The starting design is a 90-residue minibinder against the ABC-type glycine betaine transport system substrate-binding domain-containing protein from Vibrio.

Target: MLELGLHYEPYALWGVPDYVPEELVSEVSDLTKPEVVAKMKSDIQGITPGAGITRFSIKMMDEYSLTQAGYHFHTGTEEDCFTAFEKAVENKQWVIVPLYS

Starting design: RRVRIIIPASPADAARRVRELGGEVVDPAAGSRRAALVLDGVRIPLRALIFMFTPREIRALLRLSRADRRRVVDLYRRGRFEPLYAVLDQ

Predicted complex (target, then binder):
């Protein structure tokens, strides 16, 4: 999508399923809106601690006050990340997924 | 596509923040995708900035010593991001 080298692991690339309304959730700062907090799965399942996106994700939790809003970031395997996303989508749950390469 | 990317911040907000910290932003059209932070003559597009650096790291970029700034700019141009972040983290 973006051609400015955003395929590197250092980028903090998060996504949401397309069924999450764009008018409500388009920026990371939107995640602390009360109506978003009420519906979005509070657990954010990432990958290993050594991955660049994990480093960025942990920093984003603090910088955007997501922990204070009730979100929890978890490290794990790529399978953990994929499985958490797949389960949430299957149930049409609103979920944040780190987009690793 | 089944997943939509959520951006860390709008480029316009990033431009405003950079300018408030005394940084130089070139913007051929307000809010354009071509807007960029200029460090030592090197352009870092604001779209790249928001995906690569947290607000705290952007502040660190703008407060670097002259020597560290040259080092960071060189690392950015070479795509050596792990050592670049180490400079910002001190």

Binder residues 2 to 7 form backbone hydrogen bonds along the target's Trp14 to Asp18 stretch and with its Ser26 and Val28. The binder's third helix lies against target Glu63 and Tyr64. Below, residues belong to the binder unless marked as the target's. All structures and outcomes here come from computation, not measurement.

## Trial 1

If only tighter binding is worth keeping, do Arg2Tyr, Arg4Met, Phe81Lys and Asp89Gln qualify?

Prediction: No; binding falls sharply, and no reliable complex emerges. Arg4 normally hydrogen-bonds to the backbone of target Val20 and Val25. Methionine's side chain cannot donate those bonds, which may contribute. The starting design stays.

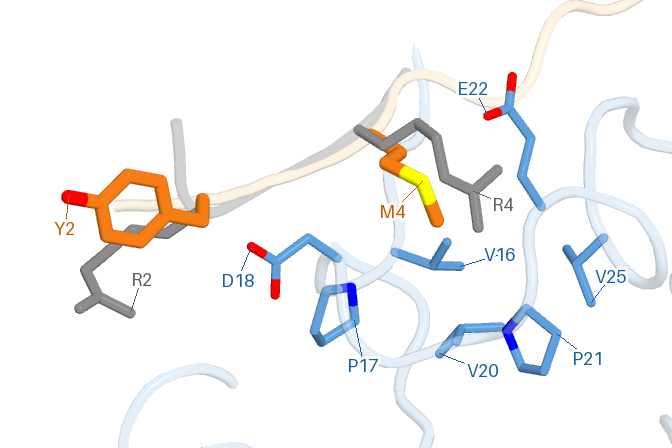
Arg4Met and Arg2Tyr near target Asp18, Val20 and Val25, with old side chains gray, new ones orange and target residues blue. These views use one predicted model apiece and draw its polar contacts as dashes; a bond that most other predictions lack is treated as absent in the text.

## Trial 2

How do Phe51Met, Met52Arg and Arg56Ser affect the bound state?

Prediction: It is stabilised. Met51 keeps the packing against target Leu13. Where Met52 only grazes the surface, Arg52 lies against target Glu9 and Tyr11 and hydrogen-bonds to that glutamate's backbone, plausibly helped by their opposite charges. Ser56 replaces a salt bridge to target Glu63 with hydrogen bonds. All three changes carry forward.

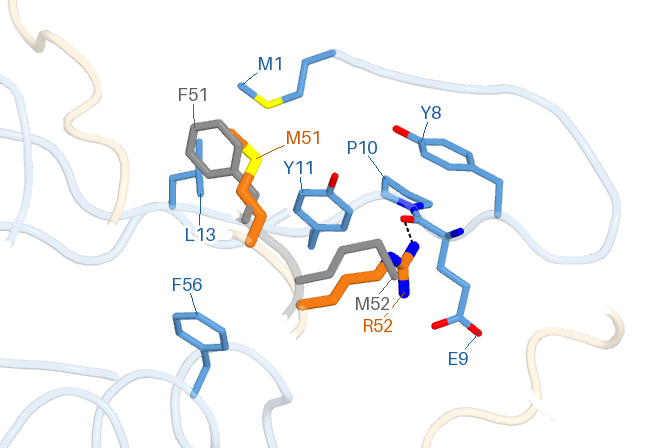
Phe51Met and Met52Arg beside target Glu9, Tyr11 and Leu13.

## Trial 3

Do Arg2Trp, Arg4Thr, Ala48Leu and Met51Leu improve binding, or are they a liability?

Prediction: They are a liability. Trp2 loses a salt bridge to target Glu86, and the short Thr4 no longer reaches the backbone of target Val20 and Val25. New packing by the leucines on target Tyr8 and Pro10 apparently cannot compensate.

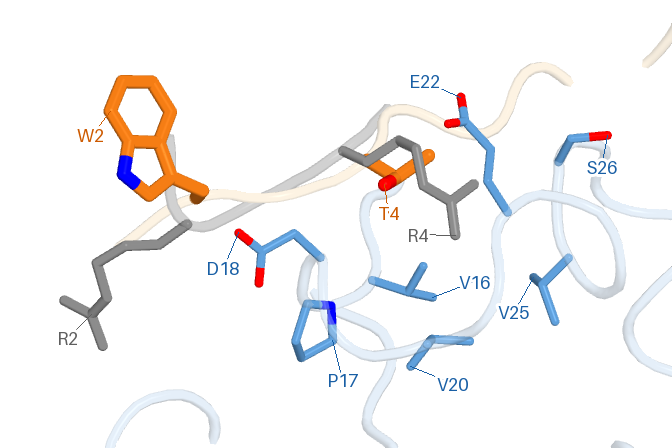
Arg4Thr and Arg2Trp beside target Asp18, Val20 and Glu22.

## Trial 4

What happens to binding with Ile5Val, Pro8Asp and Phe81Leu?

Prediction: It drops steeply, leaving the binder's placement uncertain. In the best design so far, Pro8 rests on target Phe56 and Met60. Burying a charged aspartate against those hydrophobic residues is probably costly, though this change is not tested alone.

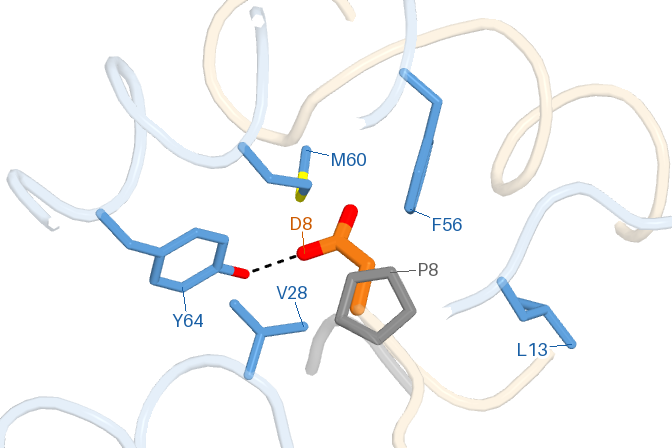
Pro8Asp near target Phe56, Met60 and Tyr64.

## Trial 5

With a budget only for improvements, do Arg47Pro, Pro55Phe and Asp89Ser qualify?

Prediction: They don't; binding goes down. Phe55 loses proline's packing on target Glu63 and Tyr64, and neutral Ser89 gives up a salt bridge to target Lys59. Either loss could matter, as could proline straining the second helix.

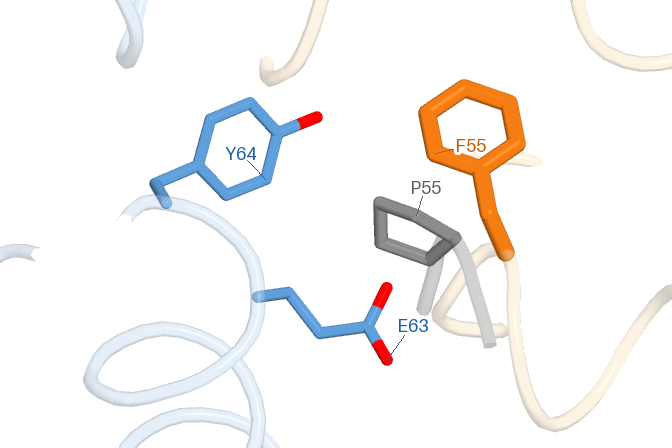
Pro55Phe beside target Glu63 and Tyr64.

## Trial 6

What do Ile6Leu, Ile7Asp and Ser56Arg do to the bound state?

Prediction: It is strongly destabilised. Leu6 keeps its backbone bond to target Trp14 but stops packing against it. Asp7 sits against target Glu27, where like charges probably repel, and Arg56 loses serine's hydrogen bonds to target Glu63.

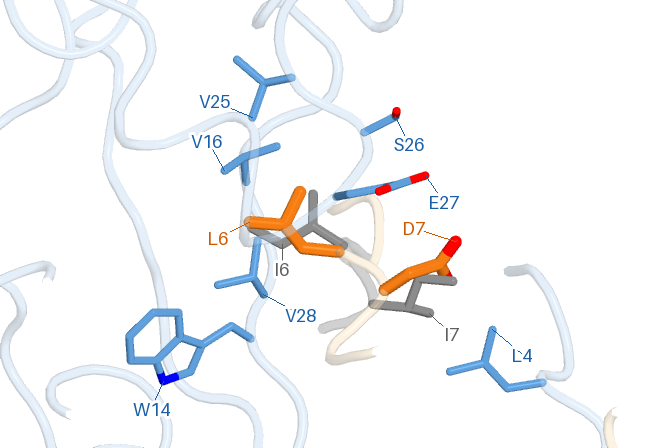
Ile6Leu and Ile7Asp near target Trp14, Ser26 and Glu27.

## Trial 7

Are Pro8Ala, Asp13Ile, Met51Ala and Tyr76Leu an improvement or a liability?

Prediction: A serious liability, with no dependable bound structure. The alanines shrink side chains that cover target Phe56, Met60 and Leu13. That may outweigh any relief from removing Asp13's negative charge near target Glu27.

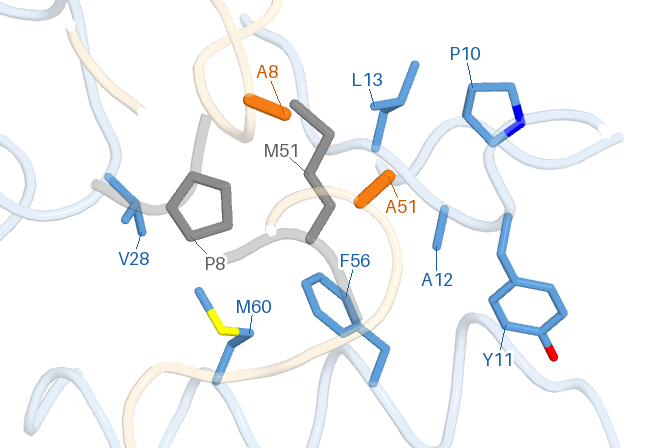
Met51Ala and Pro8Ala near target Leu13, Phe56 and Met60.

## Trial 8

Suppose Ile6Val, Val26Glu, Ala48Asn and Glu57Asp go in. What happens to binding?

Prediction: It increases. Val6, smaller but still hydrophobic and beta-branched, trades packing on target Trp14, Ser26 and Leu31 for target Gly15 and Val28. Ile7 regains a backbone bond to target Ser26, suggesting a comfortable fit. Asp57 preserves salt bridges to target Arg55 and Lys59, while Glu26 and Asn48 make no lasting contact. All four changes carry forward and share the credit.

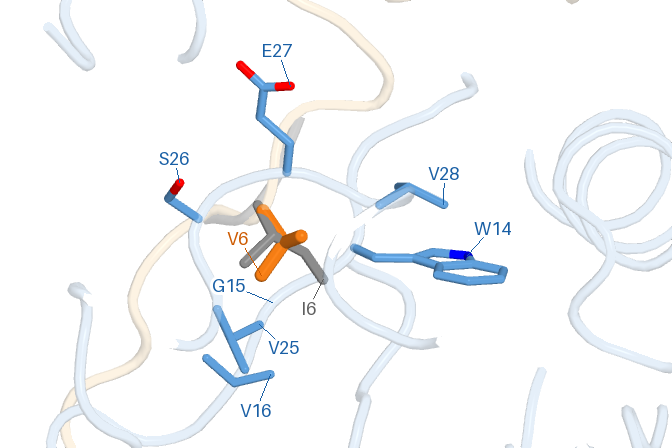
Ile6Val among target Gly15, Val16, Val25 and Val28.

## Trial 9

Do Arg2Glu, Ile5Val, Pro8Lys and Phe81Gln qualify as an improvement?

Prediction: No; binding goes down markedly. The contacts do not explain this well, since most persist and new ones appear. One possible cost is lysine's charge against hydrophobic target Phe56 and Met60; another is Glu2's beside target Asp18.

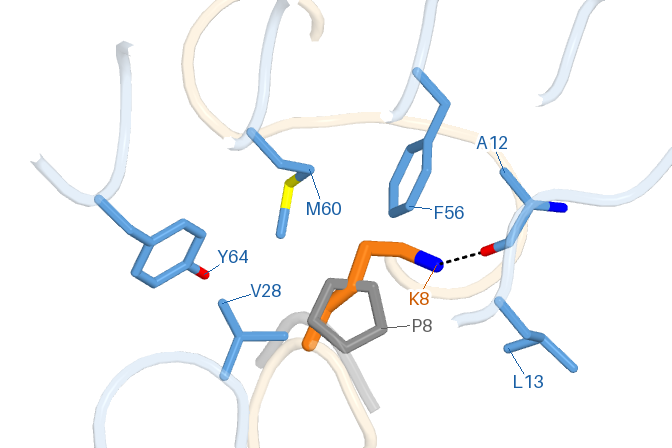
Pro8Lys near target Ala12, Phe56 and Met60.

## Trial 10

How would you characterise the bound state after Arg4Gln, Arg52Glu, Phe53Ile and Asp57Ser?

Prediction: Greatly destabilised, with no trustworthy arrangement of the two chains. Serine cannot replace Asp57's salt bridges to target Arg55 and Lys59, glutamine lacks Arg4's reach, and Glu52 may repel target Glu9. Any of these could contribute.

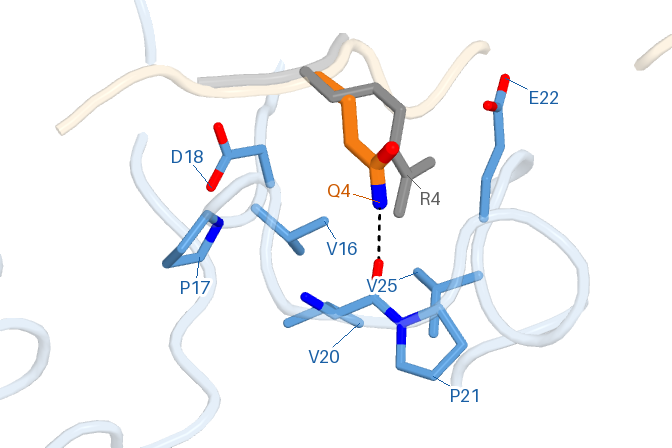
Arg4Gln near target Val20, Glu22 and Val25.

## Trial 11

Do Arg2Lys, Val6Pro, Pro8Val and Arg47Pro help binding or hinder it?

Prediction: They hinder it severely, and the binder cannot be placed reliably. Proline lacks a backbone amide hydrogen, so at position 6 it probably disrupts pairing with target Trp14. The other changes may add to the damage.

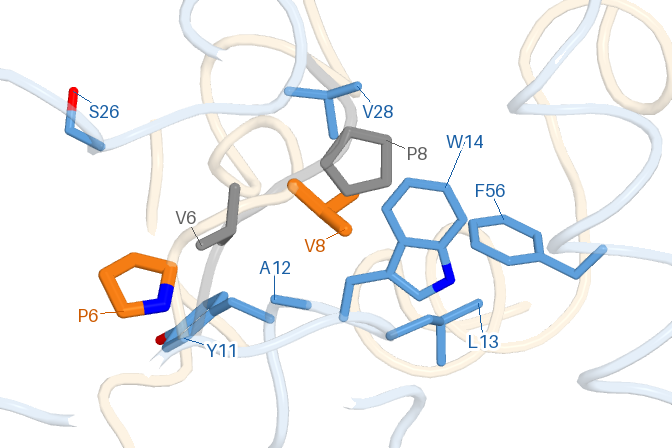
Val6Pro and Pro8Val near target Trp14, Val28 and Phe56.

## Trial 12

How does binding respond to Ala9Phe, Ala15Arg, Arg17Tyr and Leu62Ala?

Prediction: It increases, although the changed residues' contacts do not show why. Phe9 only brushes target Tyr64, and the others make no persistent contact. The effect may be indirect: Val3 gains packing on target Val97 and Arg4 gains a bond to the backbone of target Pro21, while some contacts around the third helix disappear. All four changes join the best design so far.

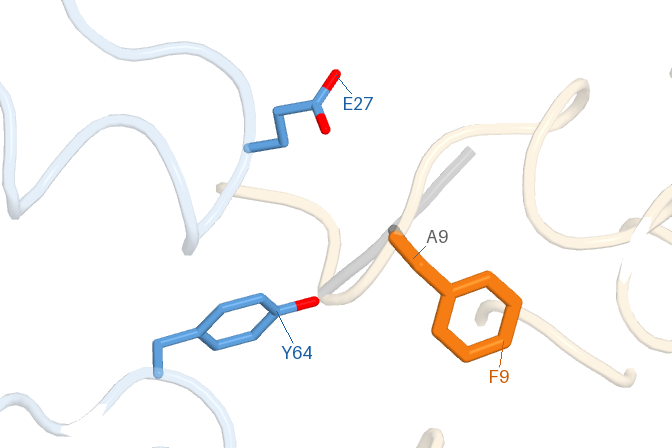
Ala9Phe near target Glu27 and Tyr64.

## Trial 13

If only gains count, do Ile5Glu, Val6Leu, Met51Phe and Arg52Phe make the cut?

Prediction: They don't; binding is much weaker. Glu5 puts a charge against hydrophobic target Leu13, a likely penalty. Leu6 shifts its packing away from target Glu27 and Val28, and Phe52 loses arginine's hydrogen bond to the backbone of target Pro10.

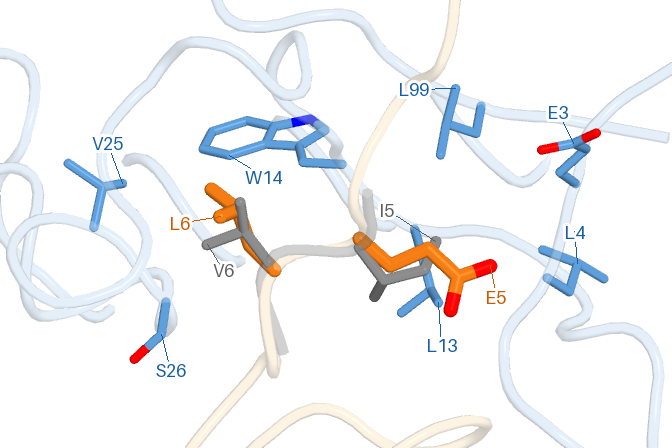
Val6Leu and Ile5Glu beside target Leu13, Trp14 and Val25.

## Trial 14

What is the impact of Val6Thr, Arg47Met and Leu88Met on the bound state?

Prediction: It is substantially destabilised. Thr6 loses packing on target Gly15, Val16 and Val25, and Ile7 loses its backbone bond to target Ser26. Threonine resembles valine in shape, so its polar hydroxyl is a plausible cause. Met47 adds contact with target Leu6, while position 88 stays peripheral.

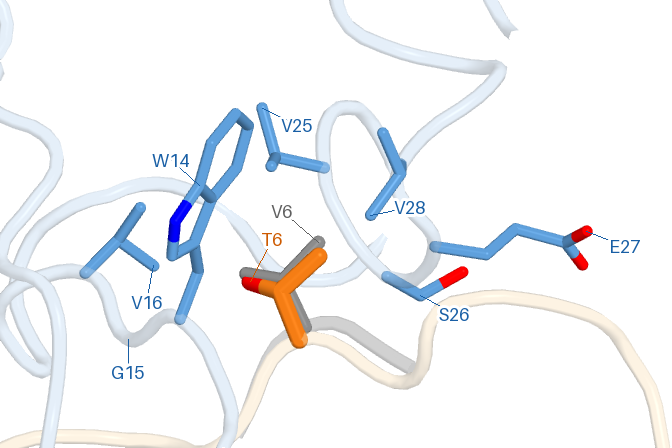
Val6Thr among target Val16, Val25 and Val28.

## Trial 15

Do Arg4Asn, Val6Leu, Arg47Val and Tyr85Trp improve binding, or are they a liability?

Prediction: They are a large liability. Asn4 loses the bonds to the backbone of target Val20, Pro21 and Val25. Leu6 packs widely and Trp85 adds contact with target Gly52, but extra bulk seems a poor substitute for those bonds.

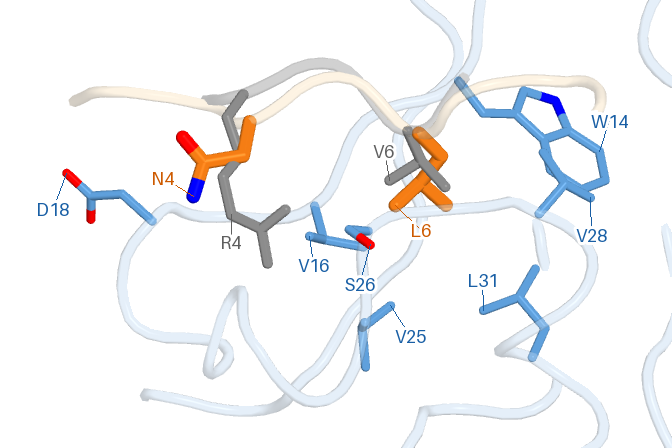
Val6Leu and Arg4Asn near target Trp14, Asp18 and Val25.

## Trial 16

What happens to binding if Ile5Glu, Val6Leu and Arg52Gly are introduced?

Prediction: It decreases greatly. Glu5 finds a hydrogen bond to target Tyr11 but still lies against target Leu13. Leu6 again leaves target Glu27 and Val28, and Gly52 gives up arginine's hold on target Glu9 and Pro10. Each may play a part.

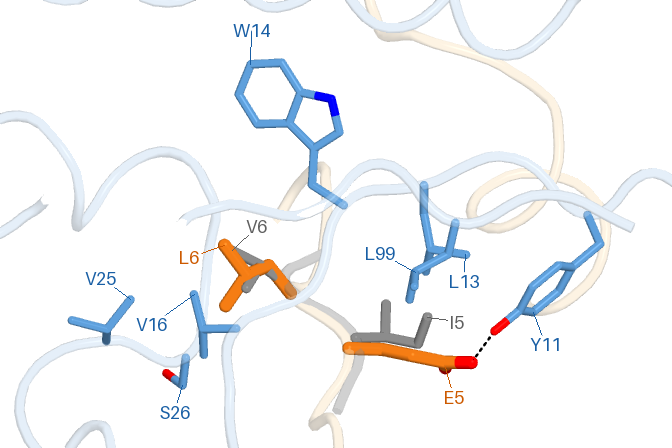
Val6Leu and Ile5Glu beside target Tyr11, Leu13 and Trp14.

## What this target wants

The best design overall comes from trial 12 and includes the changes from trials 2 and 8. Its interface is confidently modelled, and its predicted binding is far better than the starting design's.

Final design: RRVRIVIPFSPADARRYVRELGGEVEDPAAGSRRAALVLDGVRIPLRNLIMRFTPSDIRALARLSRADRRRVVDLYRRGRFEPLYAVLDQ

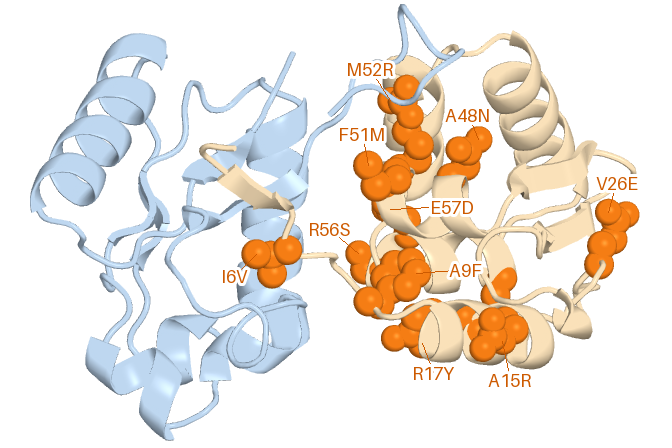
The final complex, with the target pale blue, the binder pale orange and side chains that differ from the start as orange spheres.

Because changes always come in groups, preferences at single positions are inferences. The predictions favor an intact run of backbone bonds from residues 2 to 7, with hydrophobic Val3 on target Phe85, Val97 and Leu99, and Ile5 on target Leu13. They favor arginine at position 4, long enough to bond to the backbone of target Val20, Pro21 and Val25. Position 6 suits valine or isoleucine, and position 8 suits proline against target Phe56 and Met60.

Around this core, the favored design puts Met51 on target Leu13, Arg52 beside target Glu9, a small polar serine at 56, and acidic residues at 57 and 89 facing target Arg55 and Lys59.

The predictions argue against replacing Arg4 or Pro8, placing acids at 5 or 7, using leucine, threonine or proline at 6, and giving up the salt bridges at 57 and 89.